# A minibinder against Pseudoalteromonas acyl carrier protein

The target was acyl carrier protein from Pseudoalteromonas.

Target sequence: MLDSTFENVSTKLCQFIAQSYLDDEEQILPNTPIIKLNILDSASIFDVVEFIHREFSVRLPVLEIHPDNFNSVQVLSELVYRQFSKEVEQ

Starting binder: PNLYEELKDFTLEDLKKVFEEYLKIVEENANDEKIVNEVLDDFAELATIFLLKIEGKNWPEEISLFVKMIKEIRRRVKEARAAQ

Structure prediction before any mutation:
């Protein structure tokens, strides 16, 4: 349950981003530089934020909603995982 | 004063008015990628400021609305290009 939660977050984020913004069943890896490769931009980040809330019941803090936290699925998964650890009352 | 304080009276109705203006701009300039990208970036910034203003009270509904608005801007660009 513990480590599998992080892997589940990472796997589902890779799948969502690839399915939403790439062609032909292309895939990304957790270390794929999705901002640098222009797979995500400022506006598409909101799609990802909505997915995270829908899929994981996590509300990212508004101040964390910026491109630096979306550089890769690895970075984004770490942010999501920290929200589980902090409780939701923030 | 920072931008958040200057926009503290900015309402959802104000955001909807800006959205309608941005739809018109992208319909008129659909083939100009610089203009389209500027509209999307500006709208994303306004949406973020609005989220900070409400301090998360209606977070899920506002995020969903912003996603729908962004998708509609992109759809209007695609539609306008197809009509060329």
């Amino acid at each position: 349950m513990l480590d599998s939660t992080f892997e589940n977050v990472s796997t589902k984020l890779c799948q969502f981003i690839a399915q939403s913004y790439l062609d032909d069943e292309e895939q990304i890896l957790p270390n794929t530089p999705i901002i640098k490769l222009n797979i995500l931009d400022s506006a598409s980040i909101f799609d990802v934020v909505e997915f995270i809330h829908r899929e994981f019941s996590v509300r990212l803090p508004v101040l964390e909603i910026h491109p630096d936290n979306f550089n890769s699925v690895q970075v984004l998964s770490e942010l999501v995982y920290r929200q589980f650890s902090k409780e939701v009352e923030q | 004063p920072n931008l958040y304080e200057e926009l503290k009276d900015f309402t959802l109705e104000d955001l909807k008015k800006v959205f309608e203006e941005y739809l018109k701009i992208v319909e008129e300039n659909a083939n100009d990628e610089k203009i389209v990208n500027e509209v999307l970036d500006d709208f994303a910034e306004l949406a973020t400021i609005f989220l900070l203003k409400i301090e998360g009270k209606n977070w899920p509904e506002e995020i969903s609305l912003f996603v729908k608005m962004i998708k509609e801007i992109r759809r209007r660009v695609k539609e306008a290009r197809a009509a060329q």

All structures and effects on binding described here were computed, so they are at best reasonable guesses, not measurements.

## Helices 3 and 4 of the binder

Predicted binding improved with the first step, L52Y and W59Y. In binder helix 4, Y59 kept the tryptophan's packing on target V49 and R59 and its hydrogen bond to the L60 backbone, while trading target H53 for I65. In helix 3, Y52 stayed on target L63 but left V62. A smaller aromatic seemed adequate at 59, though neither mutation could be credited alone. This became the template.

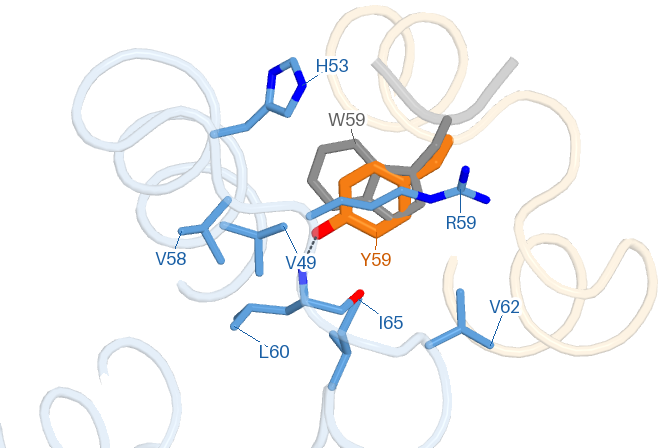
W59Y among target V49, H53, R59, L60 and I65, with the old side chain gray, the new one orange and target residues blue. Only one of the repeated predictions is pictured each time, with dashes for its possible hydrogen bonds; the discussion ignores those that don't recur across predictions.

For E55K with R74I, the predicted change in binding was a large decrease. No reliable pose emerged. Binder E55, in the loop, had only grazed target V62, whereas R74 in helix 4 had formed a salt bridge with target D41. Isoleucine cannot pair with a carboxylate, making that the likelier cause.

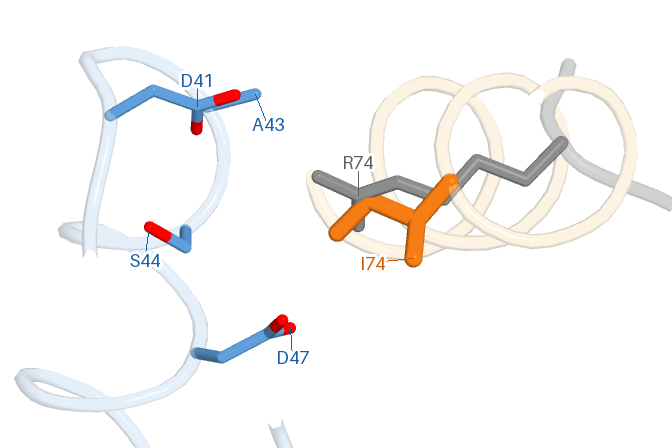
R74I overlaid on the earlier pose, near target D41, A43, S44 and D47.

S64V with V67A gave a worse predicted binder. In helix 4, valine could not reproduce the hydrogen bond from S64 to target E50, and alanine at 67 kept target F46 and E50 but no longer reached D47. The binder's R74 salt bridge also disappeared, so the trimming may have loosened more than its immediate surroundings.

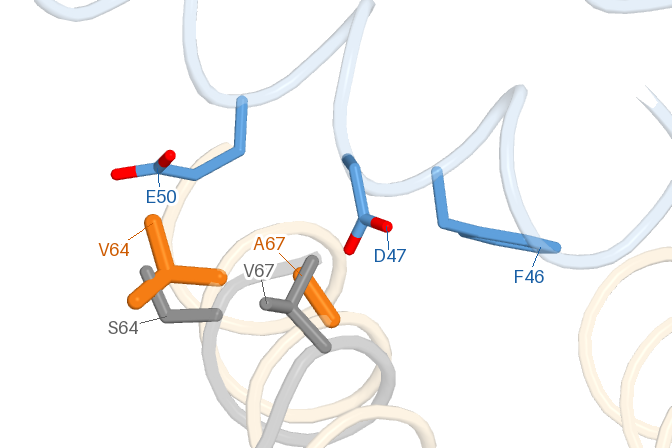
V67A and S64V beside target F46, D47 and E50.

Next came L40V with R74V, predicted to reduce binding sharply. The complex could not be placed with confidence. Binder L40, in helix 3, had only brushed target A43, so suspicion again fell on replacing the arginine opposite target D41 with a hydrophobic residue.

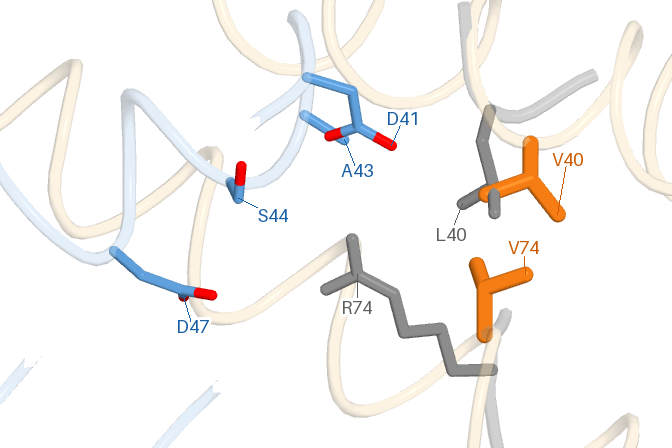
R74V and L40V laid onto the earlier pose, with target D41, A43, S44 and D47.

The outcome of I63F with R74K was a large predicted loss of binding. The docking was again uncertain. Binder I63 had fitted against target F46, V49 and E50, where a phenyl ring may have been too bulky. Lysine kept the charge at 74, but lacks arginine's reach and forked hydrogen-bonding group. Either could have been responsible.

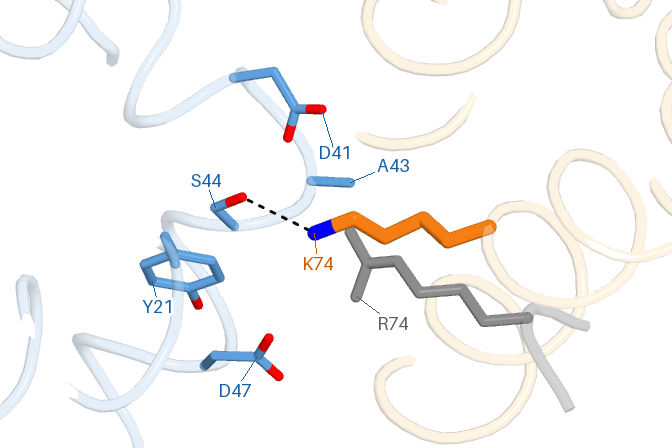
R74K with target Y21, D41, A43, S44 and D47.

## Along binder helix 4

Binding was predicted to improve with P1S, P60A and E62D. Binder positions 1 and 62 had no lasting target contact before or after. P60 had rested on target H53, while alanine only skimmed H53 and R59. Elsewhere, binder Y52 gained a hydrogen bond to the target I65 backbone and S64 lost its bond to target E50. These contacts did not clearly explain the gain. All three mutations entered the template.

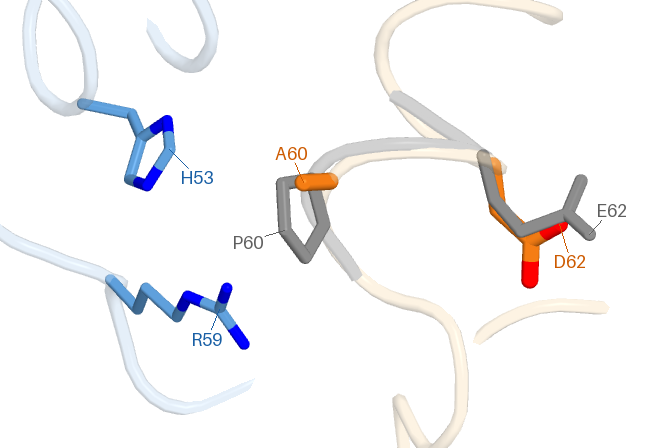
P60A and E62D, with target H53 and R59.

For F66I with I70E, the computed change in binding was an increase. Isoleucine at 66 preserved the packing on target F46. Glutamate at 70 kept target A43, lost F46 and sat close to target D47, a like charge, hardly an obvious advantage.

The benefit may have been indirect. Binder D41 gained a hydrogen bond to target S42, as did the binder G56 backbone to target R59. Meanwhile binder Y59 traded target V49 for H53, and Y52 lost its new hydrogen bond. The pair was carried into the template.

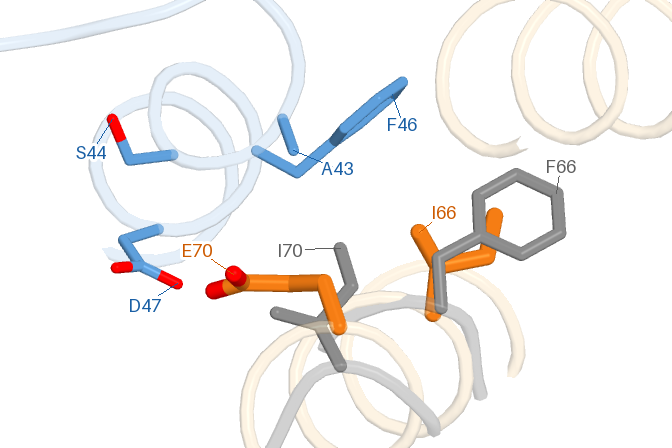
I70E and F66I facing target A43, S44, F46 and D47.

## The hydrophobic surface around target F46 and L63

T48L with Y52L left predicted binding about the same. In binder helix 3, leucine at 48 settled on target F46 and I65, which threonine had hardly reached. Leucine at 52 covered target V62 as well as L63. The extra hydrophobic contact brought no net benefit, and the template was unchanged.

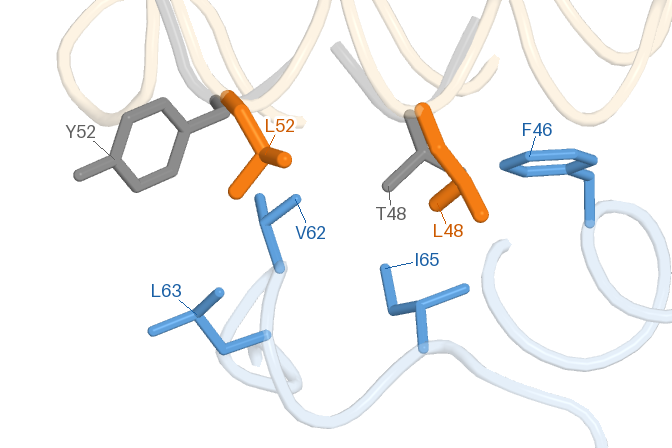
T48L and Y52L against target F46, V62, L63 and I65.

The call on Y4D with I66R was much weaker predicted binding. No trustworthy pose was found. Y4, in binder helix 1, had packed on target L63, and I66 on target F46. Both mutations put a charge where a side chain had covered nonpolar surface, which plausibly made burial costly.

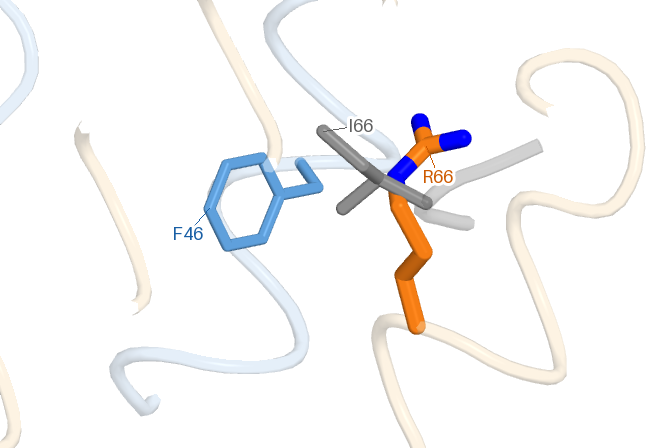
I66R next to target F46.

The outcome of L51F, A60N and R74H was a large loss in predicted binding. The binder shifted, and none of the new residues held a stable target contact. Binder L51 had lain on target F46 and V62, A60 had grazed H53, and R74 had paired with D41. Crowding at 51, or the short, mostly neutral histidine at 74, could have dislodged it.

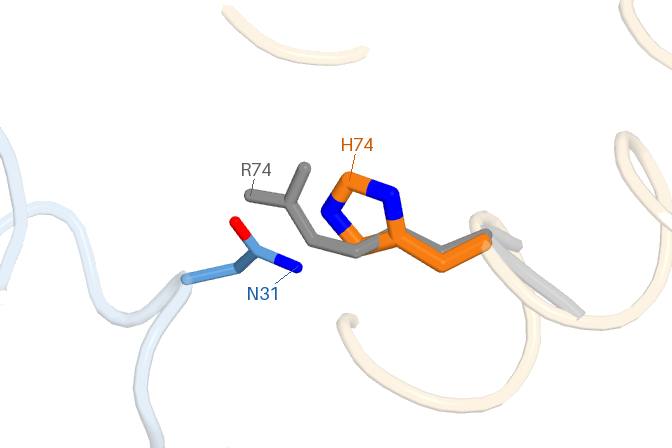
R74H with the old binder laid onto the new pose, and target N31 drawn.

Predicted binding worsened greatly with Y59R and E70N. The pose became unreliable. Binder Y59 had packed on target H53 and R59 and hydrogen-bonded to the L60 backbone, so the new arginine would have lost the ring and faced a positive charge. Asparagine at 70 removed the like charge near target D47, but any benefit was not apparent.

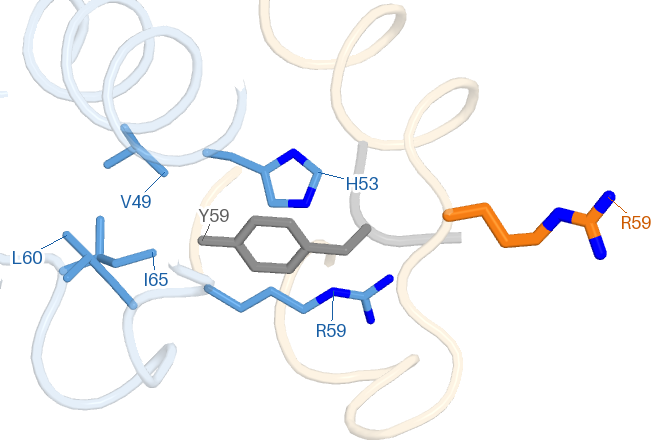
Y59R superposed on the earlier pose, among target V49, H53, R59, L60 and I65.

## Around target A43 and D47

For L40F with A44I, the predicted change in binding was a steep decrease. In binder helix 3, phenylalanine at 40 still touched target A43, and isoleucine at 44 added target F46 to alanine's contacts with S42 and A43. No lost contact accounted for the result. Perhaps the helices approached too closely here to tolerate the bulk.

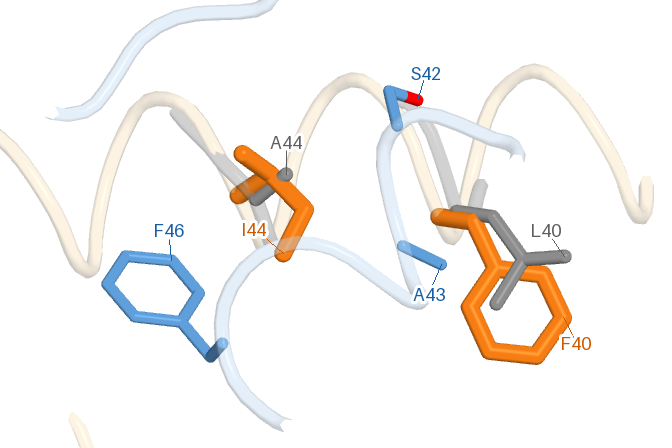
A44I and L40F against target S42, A43 and F46.

A44P, I63D and V67S together made a far worse predicted binder. No convincing complex formed. Proline probably strained helix 3 where A44 had met target S42 and A43. Aspartate replaced the isoleucine lying on target V49 and E50, bringing acid against acid, and serine removed the valine's nonpolar cover of target F46.

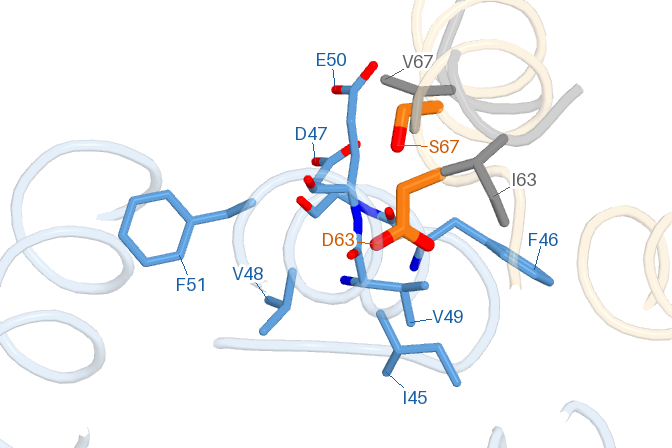
I63D and V67S overlaid on the earlier pose, with target residues I45 through F51.

Then came G56Y, E70R and R74K, predicted to reduce binding severely. Binder Y56 kept the loop's backbone hydrogen bond to target R59. R70 looked attractive, replacing repulsion from target D47 with a salt bridge, packing on A43 and S44, and hydrogen-bonding to the A43 backbone. However, K74 no longer held target D41, and binder L40 left target A43. The new salt bridge apparently could not compensate, though the tyrosine may also have strained the loop.

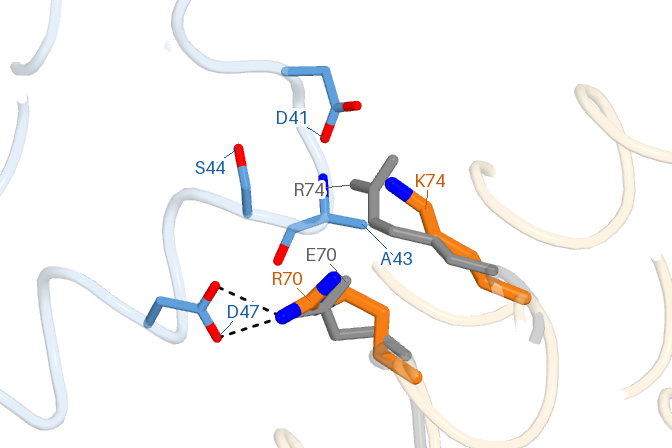
E70R and R74K opposite target D41, A43, S44 and D47.

The outcome of I66Y with V67M was a major predicted loss of binding. The binder found no dependable pose. Both original residues had packed on target F46, with V67 also meeting D47 and E50. Since phenylalanine had been accommodated at 66 earlier, ring size alone was a poor explanation. The added hydroxyl or the longer methionine seemed more suspect.

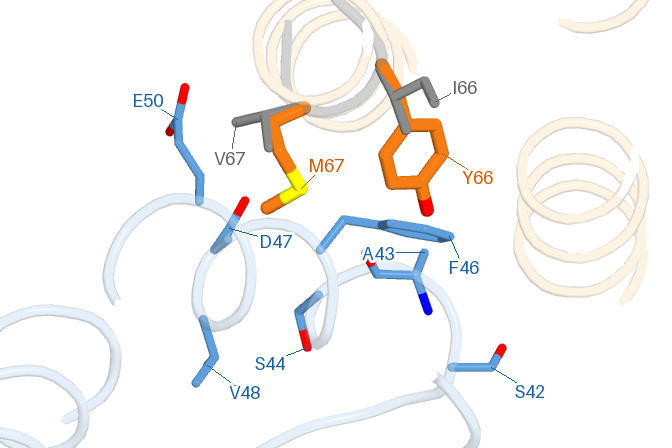
V67M and I66Y laid onto the earlier pose, near target A43, F46, D47 and E50.

Binding with A60I and V67T was predicted to worsen markedly. Isoleucine at 60 packed more fully than alanine on target H53 and R59, but threonine at 67 retained only target D47, losing F46 and E50. Binder K71 gained a salt bridge to target D47, while G56 lost its backbone hydrogen bond. Threonine is nearly valine's shape, so polarity may have mattered, though the bulk at 60 was not tested separately.

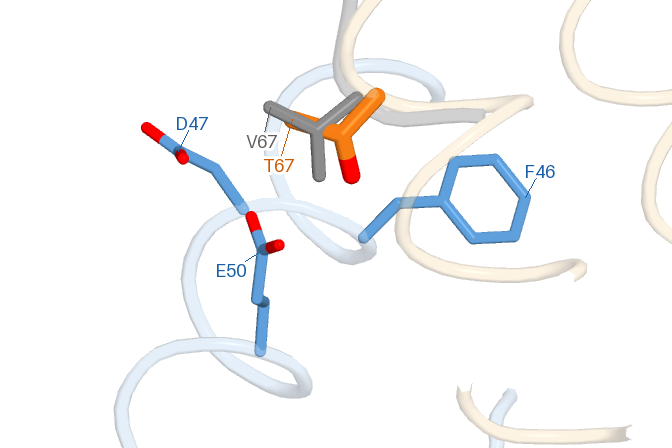
V67T beside target F46, D47 and E50.

For Y52V with V67R, computed binding showed a large decrease. Valine at 52 still touched target L63. Arginine at 67 kept the contacts with target F46, D47 and E50 and added salt bridges to the acids, although binder L40 lost target A43. The contacts explained little. Burying a long, charged side chain beside F46 may have cost more than the pairing returned.

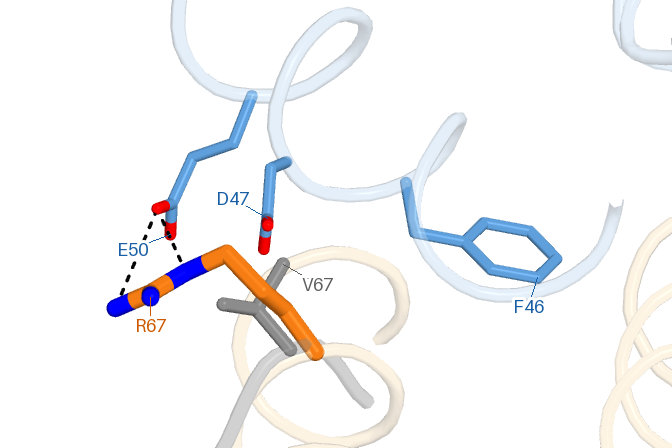
V67R with target F46, D47 and E50.

L40V with D41N gave a much worse predicted binder. Valine at 40 only grazed target D41, S42 and A43, where leucine had packed on A43. Binder N41 kept the hydrogen bond to target S42. Looser packing or the lost charge may have contributed, but these modest changes hardly explained so large a drop.

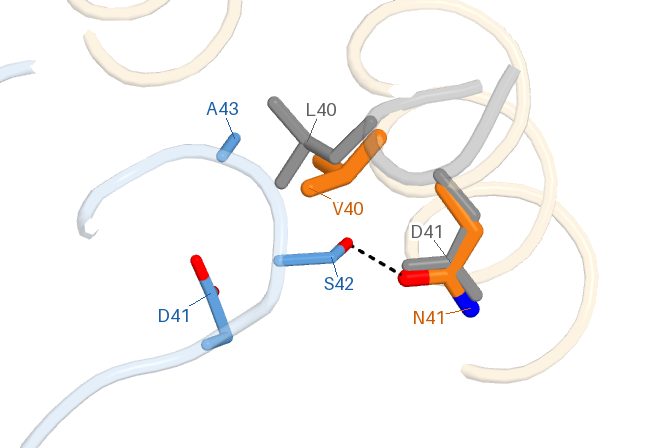
L40V and D41N beside target D41, S42 and A43.

## What the target wants

The best design was the template reached with F66I and I70E, which also carried P1S, L52Y, W59Y, P60A and E62D. Its predicted binding was far better than the starting binder's, and its interface was modelled confidently.

Final binder: SNLYEELKDFTLEDLKKVFEEYLKIVEENANDEKIVNEVLDDFAELATIFLYKIEGKNYAEDISLIVKMEKEIRRRVKEARAAQ

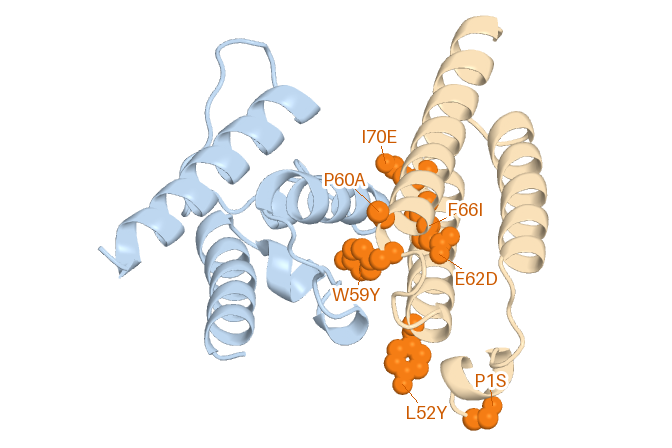
The final complex, with the target pale blue, the binder pale orange and side chains that differ from the start as orange spheres.

The predictions favored a close-fitting nonpolar surface around target F46, supplied by binder A47, L51, I66 and V67, with I63 on target V49 and E50. Binder Y4 and Y52 covered target L63, and leucine also appeared acceptable at 52. Against target A43, they favored leucine at 40 and a small alanine at 44. At the other end, they favored an aromatic at 59, packed on target H53 and R59 and hydrogen-bonded to the L60 backbone.

The polar contacts worth keeping were binder R74 with target D41, binder D41 with target S42, binder S64 with target E50, and the binder G56 backbone with target R59. Every variant that replaced R74, even with lysine, or replaced V67 was predicted to bind worse, although each carried other mutations too.

The predictions argued against charges at binder 63, 66 and 67, against added bulk around 40 and 44, and against trading established contacts for new salt bridges to target D47. More contacts did not reliably mean better predicted binding.